The target is an SDR family oxidoreductase from Propionibacteriaceae, and the binder is a nanobody.

Target sequence, numbered sequentially: MSSWAVVTGASGGLGEAYARELAGQGSDVVLLARSAEKMERLASELSAEHGVETLVIPCDLSDATQRAALVARLDGLDVHTLVNNAGFGTFGMLGELERARISQEVGLNVVALTELTHAVIPQMITRGRGAIINVASTAAFQPIPQMATYAATKSYVLSFSSALWAELSGTGVRVVCICPGPTDTSFFDNAGNGDAMVQRRSPQQVVASTFAALRAGKPYVVDGAGNKLAAQATRFIPTSLLVQAASWVATR

Starting nanobody sequence, also numbered sequentially: QVQLVETGGGLVQAGGSLRLSCAASGSISNIFEMGWFRQAPGKEREFVATIYWRVGKRYYADSVKGRFTISRDNGKNMVYLQMHSLKPEDTAIYYCAALAVSVDEDIEFYLYWGQGTQVTVSS

The two are predicted to dock like this:
């Protein structure tokens, strides 16, 4: 009987990296995103490369009817790992943003994550095993002007995941929240040429940090957190995001 | 891509004043925050001041509070650092920095740096 890893937002970027890692571990993978075409290509690559089964479920997770249908479908699957990676953000002064987009942001980042997490917990507890990976952001650690909704939704994810980590202790169900940090672009590595160079934590590095934290039993991990200032941001002291990002660069 | 060009550096006597300017060009519609950092010889780059691009909220390092003011010119993609009561320890290369936002699939932040301008404060 197949046991599945479910990855939301699987059609590219970090979601794709989670799917590739889980398939590389020998897991059958459910790919969840709106774009069937991108997911079918990824599914074929994973099946060919790792010999695992794949299941593509096109779904708009911001839509309540589609979420309800998905939850019912997940009740019929043996789910050993859930990766809640789907999300997006709105950027701008709140009064200038489109209401429908703000509602979609909350629906996807908060409601979908909450409902899918709730859907898999009973079966995971019954089996005495399971893993839940919730993707937040370093935006979770402070209020951010022009990203009021986004930062709040990521703070929700961090708090929700940390509470579940404690609540599910002793059940065999593990929970981790991953907080990816910003990408630094830098002229200094190319000083002789004068060209700008983009230095970015790869999706693979974020995924590695996630599974290391999961194995260590941590409630959350800040990816790229070699800098202790980023870890101290959990004290919720208001700090500009530029200062935090530059602190990570300054250790070079 | 965002390009940042600093101007206004130079030599000044202790107690004097200097104004640095930073011009942003390129894909500037998504700049979220701009600021100034400095690097003295043999030291790590350190935070000086930042300003949110749209909102105008400002932050300062403790070492420059009350002496330095960061500002943004409406309509001119410019950020300024007004420096007063300069001290020899303010001698450094001053770098303009910008944090830009991508909102495609998720919010991502990109950090850009200028090439820097020298400020030298003689006693």
């Amino acid at each position: 009987m197949s046991s599945w890893a479910v990855v939301t937002g699987a059609s590219g970027g970090l979601g794709e990296a989670y799917a590739r890692e889980l398939a590389g571990q020998g897991s059958d993978v459910v790919l969840l995103a709106r774009s069937a075409e991108k997911m079918e290509r990824l599914a074929s690559e994973l099946s060919a490369e790792h010999g695992v089964e794949t299941l593509v479920i096109p779904c708009d997770l911001s839509d309540a009817t589609q979420r309800a249908a998905l939850v019912a479908r997940l009740d019929g699957l043996d789910v050993h790992t859930l990766v809640n990676n789907a999300g997006f953000g709105t950027f701008g002064m709140l009064g200038e943003l489109e209401r429908a987009r703000i509602s979609q942001e909350v629906g996807l980042n908060v409601v979908a994550l909450t409902e899918l997490t709730h859907a898999v917990i009973p079966q995971m507890i019954t089996r005495g095993r399971g893993a839940i990976i919730n993707v937040a952001s370093t935006a979770a650690f402070q209020p951010i002007p022009q990203m009021a909704t986004y930062a709040a939704t990521k703070s929700y994810v961090l708090s929700f995941s940390s509470a579940l980590w404690a609540e599910l202790s002793g059940t065999g169900v593990r929970v981790v929240c991953i907080c990816p940090g910003p990408t630094d672009t830098s002229f200094f590595d190319n000083a002789g040429n004068g060209d700008a160079m983009v230095q970015r934590r790869s999706p693979q590095q974020v995924v590695a940090s996630t599974f290391a934290a999961l194995r260590a039993g941590k409630p959350y991990v800040v990816d790229g957190a070699g800098n202790k200032l980023a870890a101290q941001a959990t004290r919720f002291i208001p700090t500009s995001l530029l200062v935090q990002a530059a602190s990570w660069v300054a250790t070079r | 891509q965002v390009q940042l060009v600093e101007t206004g550096g130079g030599l000044v006597q202790a107690g004097g004043s200097l104004r640095l300017s930073c011009a942003a060009s390129g894909s500037i519609s998504n700049i979220f925050e701009m600021g100034w950092f400095r690097q003295a010889p043999g030291k790590e780059r350190e935070f000086v001041a930042t300003i949110y691009w749209r909102v105008g909220k400002r932050y300062y390092a403790d070492s420059v509070k009350g002496r330095f003011t960061i500002s943004r010119d409406n309509g001119k993609n410019m950020v300024y650092l007004q420096m007063h009561s300069l001290k020899p320890e303010d001698t450094a290369i001053y770098y303009c920095a910008a944090l830009a936002v991508s909102v495609d699939e998720d919010i991502e932040f990109y950090l850009y740096w200028g090439q820097g301008t020298q400020v030298t404060v003689s006693s």

Every complex described here is a computer model, and each effect on binding is a prediction computed from such models, not a laboratory measurement.

### Step 1: Y59L

This substitution replaces Tyr59, in the binder's CDR2, with leucine. In the starting design Tyr59 packs against the target's Ser240. Variant Y59L is predicted to be affinity-lowering, so the starting design stands. The model finds no reliable placement for the variant, so its contacts are unknown. Leucine lacks tyrosine's aromatic ring and polar hydroxyl, and probably suits the serine less well.

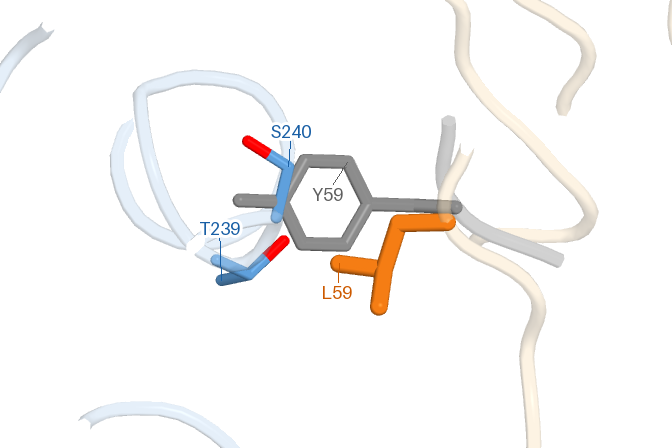
Close-up of Y59L near the target's Thr239 and Ser240, with the old side chain gray, the new one orange and the target's residues blue. Throughout, dashed lines are the polar contacts of just the one model drawn; the discussion ignores those that don't recur across predictions.

### Step 2: Y52L and F109W

Two substitutions are made together. Tyr52, in CDR2, packs on the target's Pro145. Phe109, in CDR3, packs on the target's Met147, Pro182 and Leu241, and its backbone hydrogen-bonds with that of Thr183. Relative to the starting design, the pair is predicted to strengthen the association with the target by a large margin, and both substitutions are carried forward.

Leu52 still packs on Pro145. Trp109 keeps Met147 and Leu241, while its backbone now bonds to Arg200. The pose shifts: the binder's Phe32 gains a backbone hydrogen bond to Gln146, and Arg54 loses its salt bridge with Glu96. Both new side chains are nonpolar, which probably suits their nonpolar neighbors, but the gain cannot be divided between them.

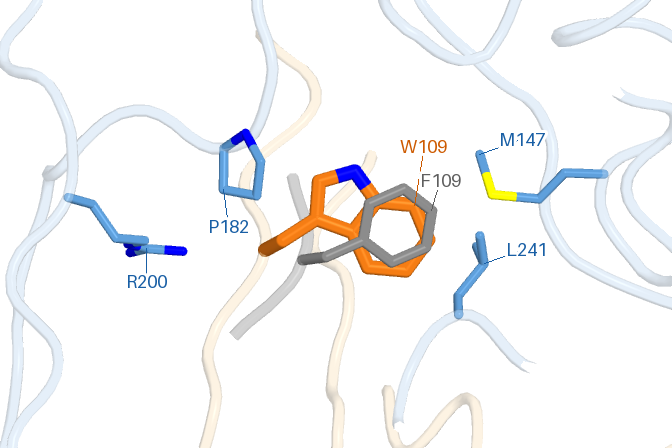
Close-up of F109W near the target's Met147, Pro182, Arg200 and Leu241.

### Step 3: L52R and R54K

Both positions lie in CDR2. Leu52 packs on the target's Pro145; Arg54 packs on Phe91, Gly92, Met93 and Gln146, with a backbone hydrogen bond to Gln146. Tagged L52R and R54K, the binder is predicted to bind the target far less readily, and neither substitution is kept.

In the shifted pose, Arg52 only grazes Pro145 and residues 239 to 241 of the target. Lys54 holds on to Met93 and Gln146 but loses the rest. A charged arginine is probably a poor match for the proline, though the pair leaves each share of the loss unknown.

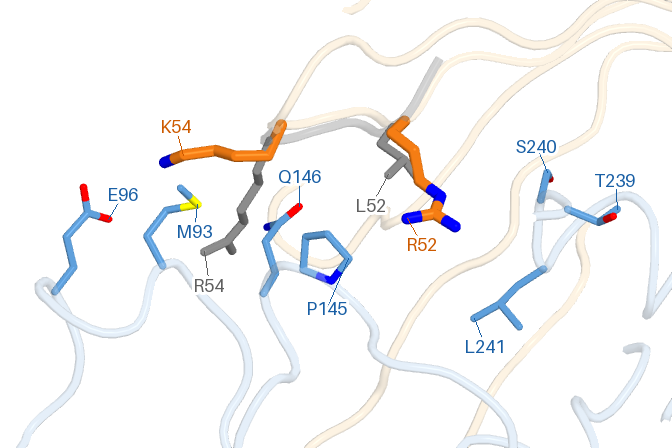
Close-up of L52R and R54K near the target's Met93, Glu96, Pro145 and Gln146.

### Step 4: V55T

Val55, also in CDR2, packs on the target's Met93 and Gln146, and its backbone hydrogen-bonds to Gln146. Modeling suggests that, upon V55T, the binder loses much of its affinity for the target; the best design so far keeps Val55. No dependable pose is available to show what Thr55 touches. Threonine is close to valine in size but more polar, so it may be less at home against the methionine.

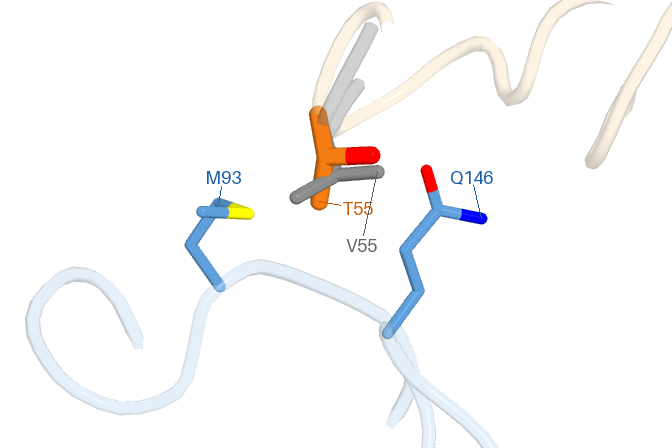
Close-up of V55T, laid onto the earlier design's pose, near the target's Met93 and Gln146.

### Step 5: F32S and Y59F

Phe32, in CDR1, packs on the target's Phe91, Ile144, Gln146, Met147 and Leu241, and its backbone hydrogen-bonds to Gln146. Tyr59 packs on Thr239 and Ser240. Relative to the best design so far, the predicted affinity of this double variant is much lower, and both residues revert. The model cannot place it with confidence. Serine is small and polar, so it probably cannot fill phenylalanine's place among these mostly nonpolar residues. The part played by Y59F stays open.

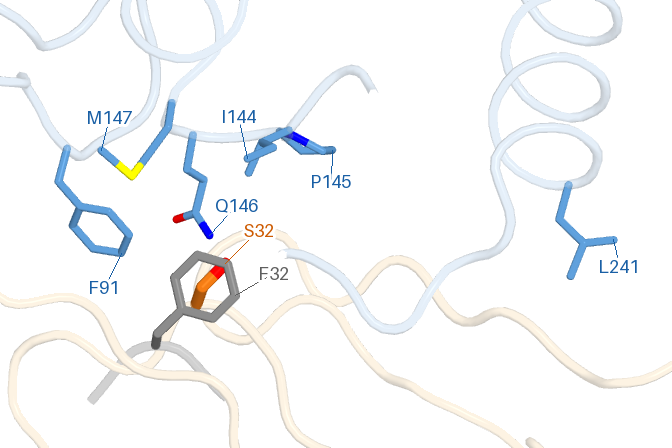
Close-up of F32S near the target's Phe91, Ile144, Gln146, Met147 and Leu241.

### Step 6: R54L and W109I

Arg54 packs on the target's Phe91, Gly92, Met93 and Gln146, with a backbone hydrogen bond to Gln146. Trp109 packs on Met147 and Leu241, and its backbone bonds to Arg200. The combination is annotated, by prediction, as strongly affinity-lowering, and neither substitution is carried forward. The modeled pose is too uncertain to read contacts from. Isoleucine is smaller than tryptophan and has no aromatic ring, so it may cover Met147 and Leu241 less well, but this pair alone does not show which change matters.

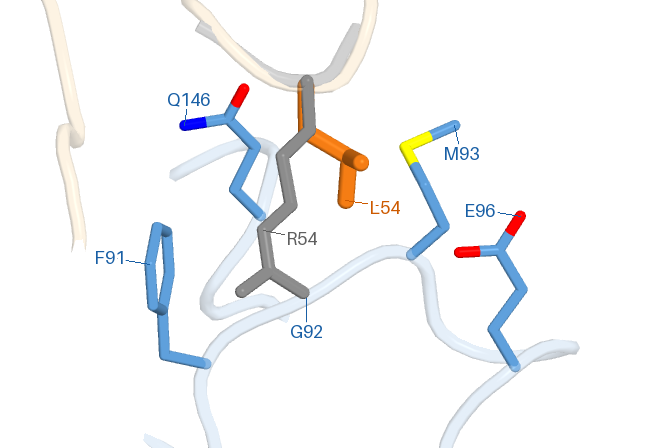
Close-up of R54L, laid onto the earlier design's pose, near the target's Phe91, Met93, Glu96 and Gln146.

### Step 7: Y110G

Tyr110, in CDR3, makes only glancing contact with the target's Thr185, Ser186 and Arg200. Relative to the best design so far, Y110G is predicted to weaken the association with the target severely, so Tyr110 stays. No trustworthy arrangement emerges for the variant. Such slight contacts do not explain so large a loss; perhaps the aromatic ring helps to steady the loop itself.

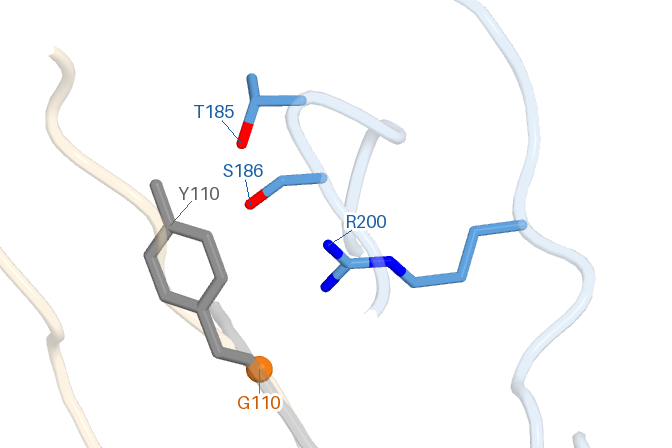
Close-up of Y110G, laid onto the earlier design's pose, near the target's Thr185, Ser186 and Arg200.

### Step 8: L99M

Leu99, in CDR3, packs on the target's Leu241 and Leu242. Tagged L99M, the binder is predicted to bind the target about as before, and the best design so far retains Leu99. Met99 still covers both leucines and also reaches Ala245. The two side chains are similar in size and both nonpolar, which probably explains why the exchange is tolerated.

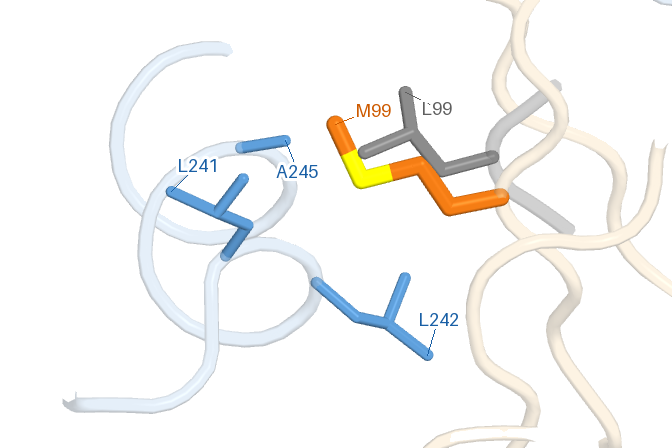
Close-up of L99M near the target's Leu241, Leu242 and Ala245.

### Step 9: E33G

Glu33, in CDR1, packs on the target's Ser240 and Leu242. Its side chain hydrogen-bonds to Ser240 and to the backbone of Leu241 and Leu242. Modeling suggests that, upon E33G, the binder loses affinity for the target, and Glu33 is retained.

Gly33 merely brushes Phe236. The pose shifts, and the binder's Phe37 leaves Leu242 and Val243 for Gln232. Glycine has no side chain with which to make the lost hydrogen bonds, the likeliest reason for the decline.

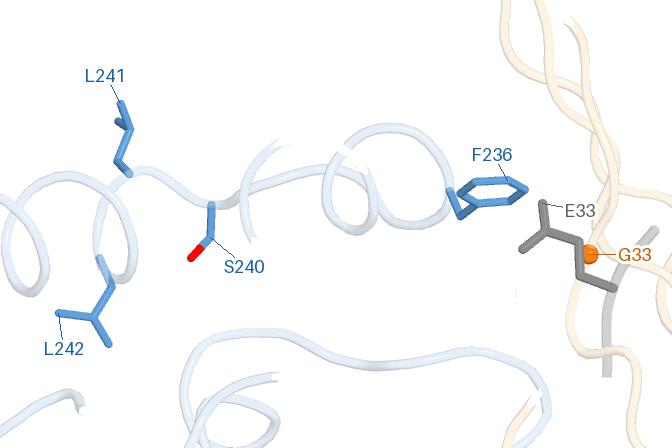
Close-up of E33G near the target's Phe236, Ser240, Leu241 and Leu242.

### Step 10: L111W

Leu111, near the end of CDR3, packs on the target's Ala245. Relative to the best design so far, the predicted affinity of the L111W binder for the target is lowered, and Leu111 stays in place.

Trp111 no longer packs on Ala245, though its backbone hydrogen-bonds with that of Thr185. As the pose shifts, Arg54 regains its salt bridge with Glu96, but Glu33 loses its bonds to the backbone of Leu241 and Leu242. Tryptophan is much bulkier than leucine and probably does not fit the same space.

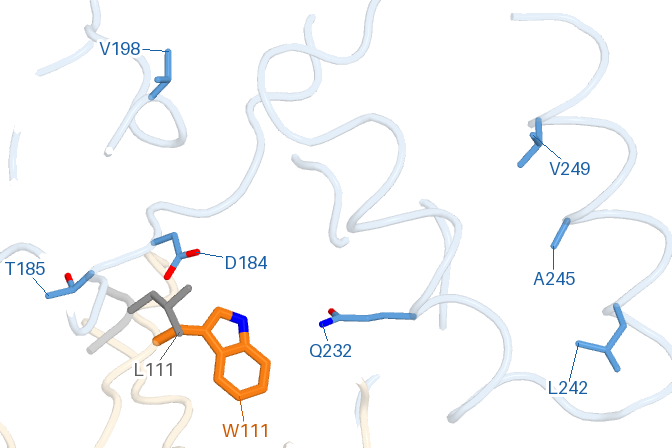
Close-up of L111W near the target's Thr185, Leu242, Ala245 and Val249.

### Step 11: E33G and R54K

E33G returns, now joined by R54K. Glu33 bonds to Ser240 and to the backbone of Leu241 and Leu242; Arg54 packs on Phe91, Gly92, Met93 and Gln146 of the target. The double variant is annotated, again by prediction, as affinity-lowering, and the best design so far is unchanged.

Lys54 keeps all of Arg54's contacts, including the backbone hydrogen bond to Gln146, while Gly33 again only skims Phe236. The missing glutamate side chain probably accounts for much of the loss, since E33G alone is also predicted to be worse. R54K is not isolated.

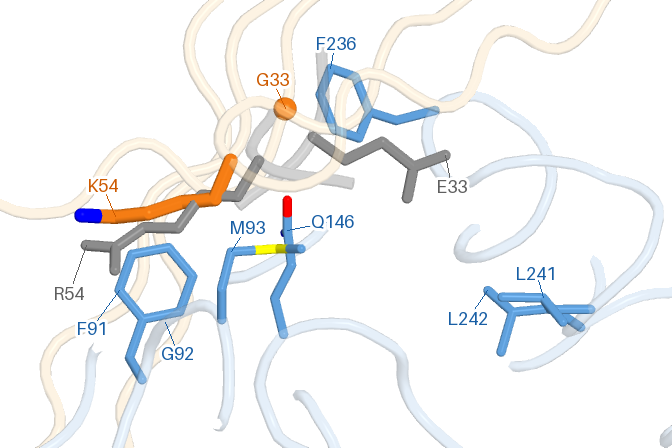
Close-up of E33G and R54K near the target's Phe91, Met93, Gln146, Phe236 and Leu241.

### Step 12: Y110M

Position 110 in CDR3 is changed again, this time to methionine. Tyr110 lightly touches the target's Thr185, Ser186 and Arg200. Relative to the best design so far, Y110M is predicted to weaken the association with the target, and Tyr110 remains.

Met110 has slight contact with Thr185 alone. Elsewhere, Val55 loses its backbone hydrogen bond to Gln146. Like glycine, methionine lacks an aromatic ring, which fits the idea that the ring supports the loop, although the contacts do not prove it.

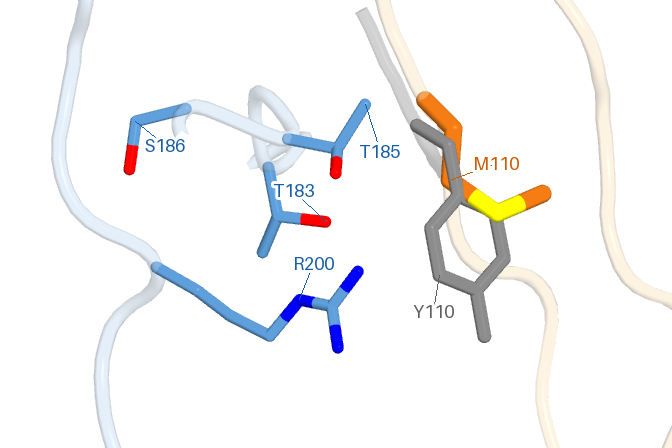
Close-up of Y110M near the target's Thr183, Thr185, Ser186 and Arg200.

### Step 13: L99A and D106V

Both residues belong to CDR3. Leu99 packs on the target's Leu241 and Leu242, whereas Asp106 sits at the margin, just touching Gly13 and Leu14. Tagged L99A and D106V, the binder is predicted to bind the target far less readily, and both changes are dropped. The variant has no pose worth interpreting. Alanine is much smaller than leucine and probably leaves the two target leucines poorly covered, but the effect of D106V cannot be separated.

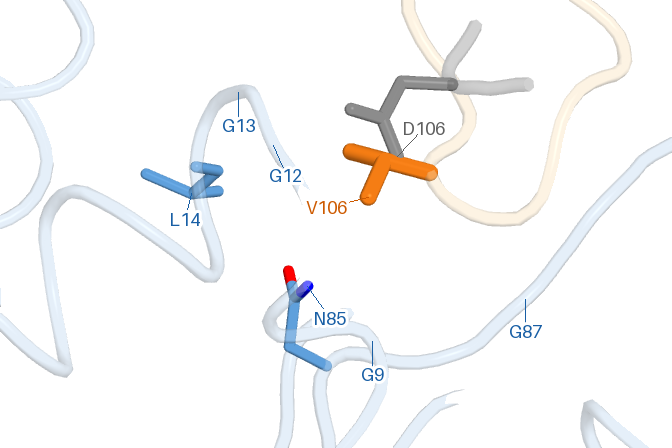
Close-up of D106V near the target's Gly13, Leu14 and Gly87.

### Step 14: R54L

R54L, seen earlier beside W109I, is now made alone. Arg54 packs on the target's Phe91, Gly92, Met93 and Gln146, and its backbone bonds to Gln146. Modeling suggests that, upon R54L, the binder gains affinity for the target, and Leu54 joins the best design so far.

Leu54 preserves every one of those contacts, and the binder's Asn30 now packs on Phe91. An uncharged, nonpolar side chain probably suits Phe91 and Met93 better. The result also points to W109I as the source of the loss in step 6, at least when combined with Leu54.

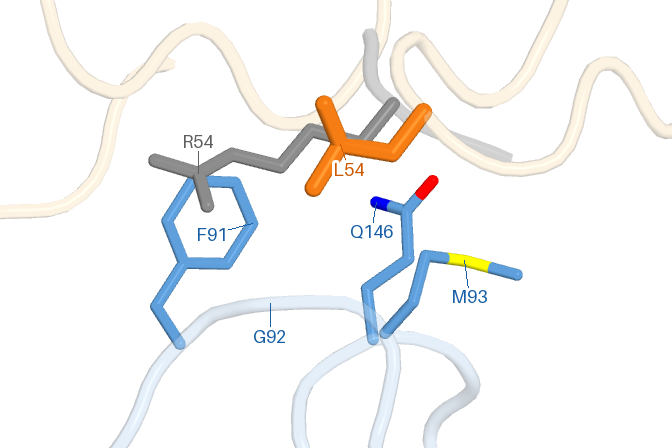
Close-up of R54L near the target's Phe91, Gly92, Met93 and Gln146.

### Step 15: N30D and E108I

Asn30, in CDR1, packs on the target's Phe91; Glu108, in CDR3, has only a light touch on Thr185. Relative to the best design so far, the predicted affinity of the double variant is much lower, and Asn30 and Glu108 are restored. Its placement on the target is unresolved. Aspartate puts a negative charge beside the aromatic Phe91, a plausible drawback, but either substitution could be responsible.

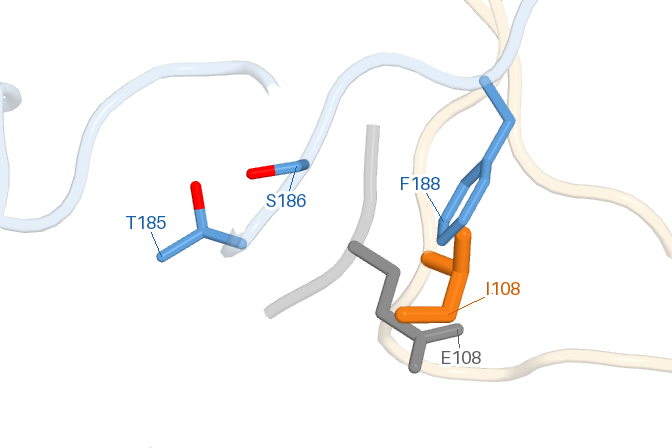
Close-up of E108I, laid onto the earlier design's pose, near the target's Thr185, Ser186 and Phe188.

### Step 16: L99D and V103A

Two CDR3 residues change. Leu99 packs on the target's Leu241 and Leu242, and Val103 on Gly89 and Phe91. The pair is annotated as strongly affinity-lowering in the predictions, and the best design so far keeps both originals. No credible pose shows the new contacts. A charged aspartate facing two leucines is probably unfavorable, while the smaller Ala103 may add to the loss.

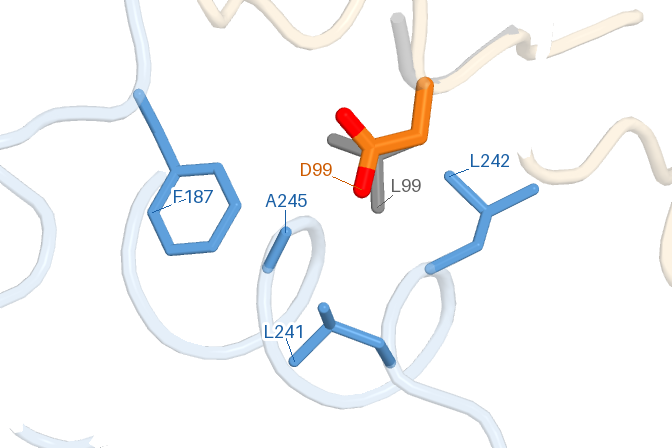
Close-up of L99D, laid onto the earlier design's pose, near the target's Leu241, Leu242 and Ala245.

### Step 17: F32L and I107L

Phe32 packs on the target's Phe91, Ile144, Gln146 and Leu241, with a backbone hydrogen bond to Gln146. Ile107, in CDR3, packs on Met147 and Tyr150. Relative to the best design so far, this pair is predicted to weaken the association with the target greatly, and neither substitution is adopted.

The binder adopts a different pose. Leu32 meets Phe91, Ile144 and Met147 but loses Gln146 and Leu241; Leu107 keeps its contacts and adds Gly89. Leucine lacks phenylalanine's broad aromatic ring, which may matter here, though the two changes are not separated.

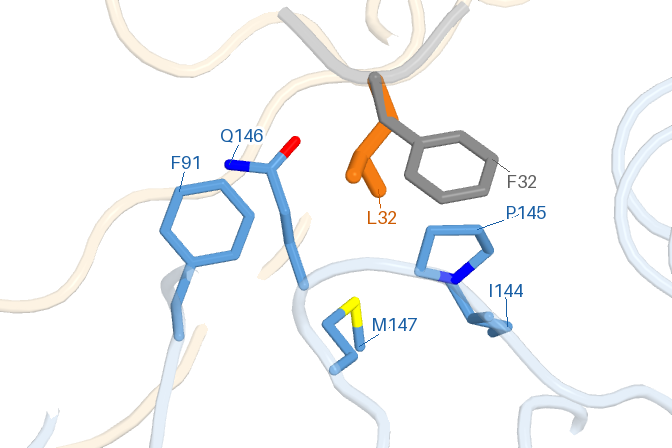
Close-up of F32L, with the old binder laid onto the new pose, near the target's Phe91, Ile144, Gln146 and Met147.

### The final design

The best design overall is the one from step 14, which carries Y52L, R54L and F109W and is predicted to bind far better than the starting nanobody.

Final nanobody sequence: QVQLVETGGGLVQAGGSLRLSCAASGSISNIFEMGWFRQAPGKEREFVATILWLVGKRYYADSVKGRFTISRDNGKNMVYLQMHSLKPEDTAIYYCAALAVSVDEDIEWYLYWGQGTQVTVSS

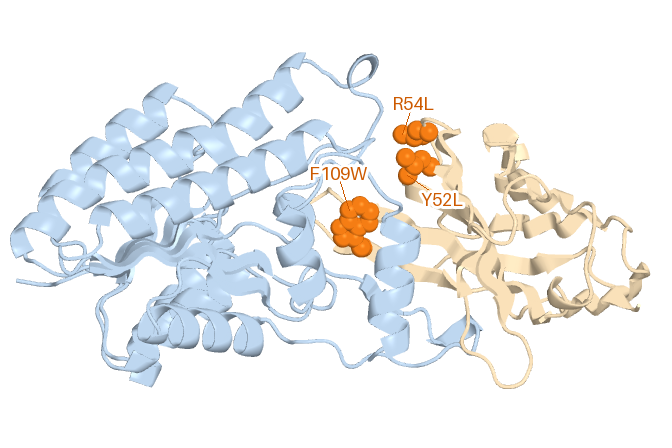
The whole final complex, with the target pale blue, the binder pale orange and the side chains that differ from the start shown as orange spheres.

### What this target wants from a binder

The predictions favor a largely nonpolar binding surface with a few well-placed polar groups. In CDR2, leucine at 54 has the clearest support, against Phe91 and Met93, and valine is preferred to threonine at 55. Leucine at 52 suits Pro145, but its benefit arrives together with Trp109. In CDR3, position 99 needs a nonpolar side chain of good size: leucine and methionine score alike, while alanine and aspartate appear only in losing pairs. Tryptophan at 109 looks preferable to isoleucine, and leucine at 111 to bulky tryptophan.

Glu33 is the key polar residue, because its side chain bonds to Ser240 and to the backbone of Leu241 and Leu242; glycine there is best avoided. Tyrosine is favored over leucine at 59, and over glycine or methionine at 110, even though Tyr110 hardly meets the target. Phenylalanine at 32 appears valuable, but its replacements were tried only alongside other changes. The same doubt covers positions 30, 103, 106, 107 and 108, where keeping the present residue is the cautious choice.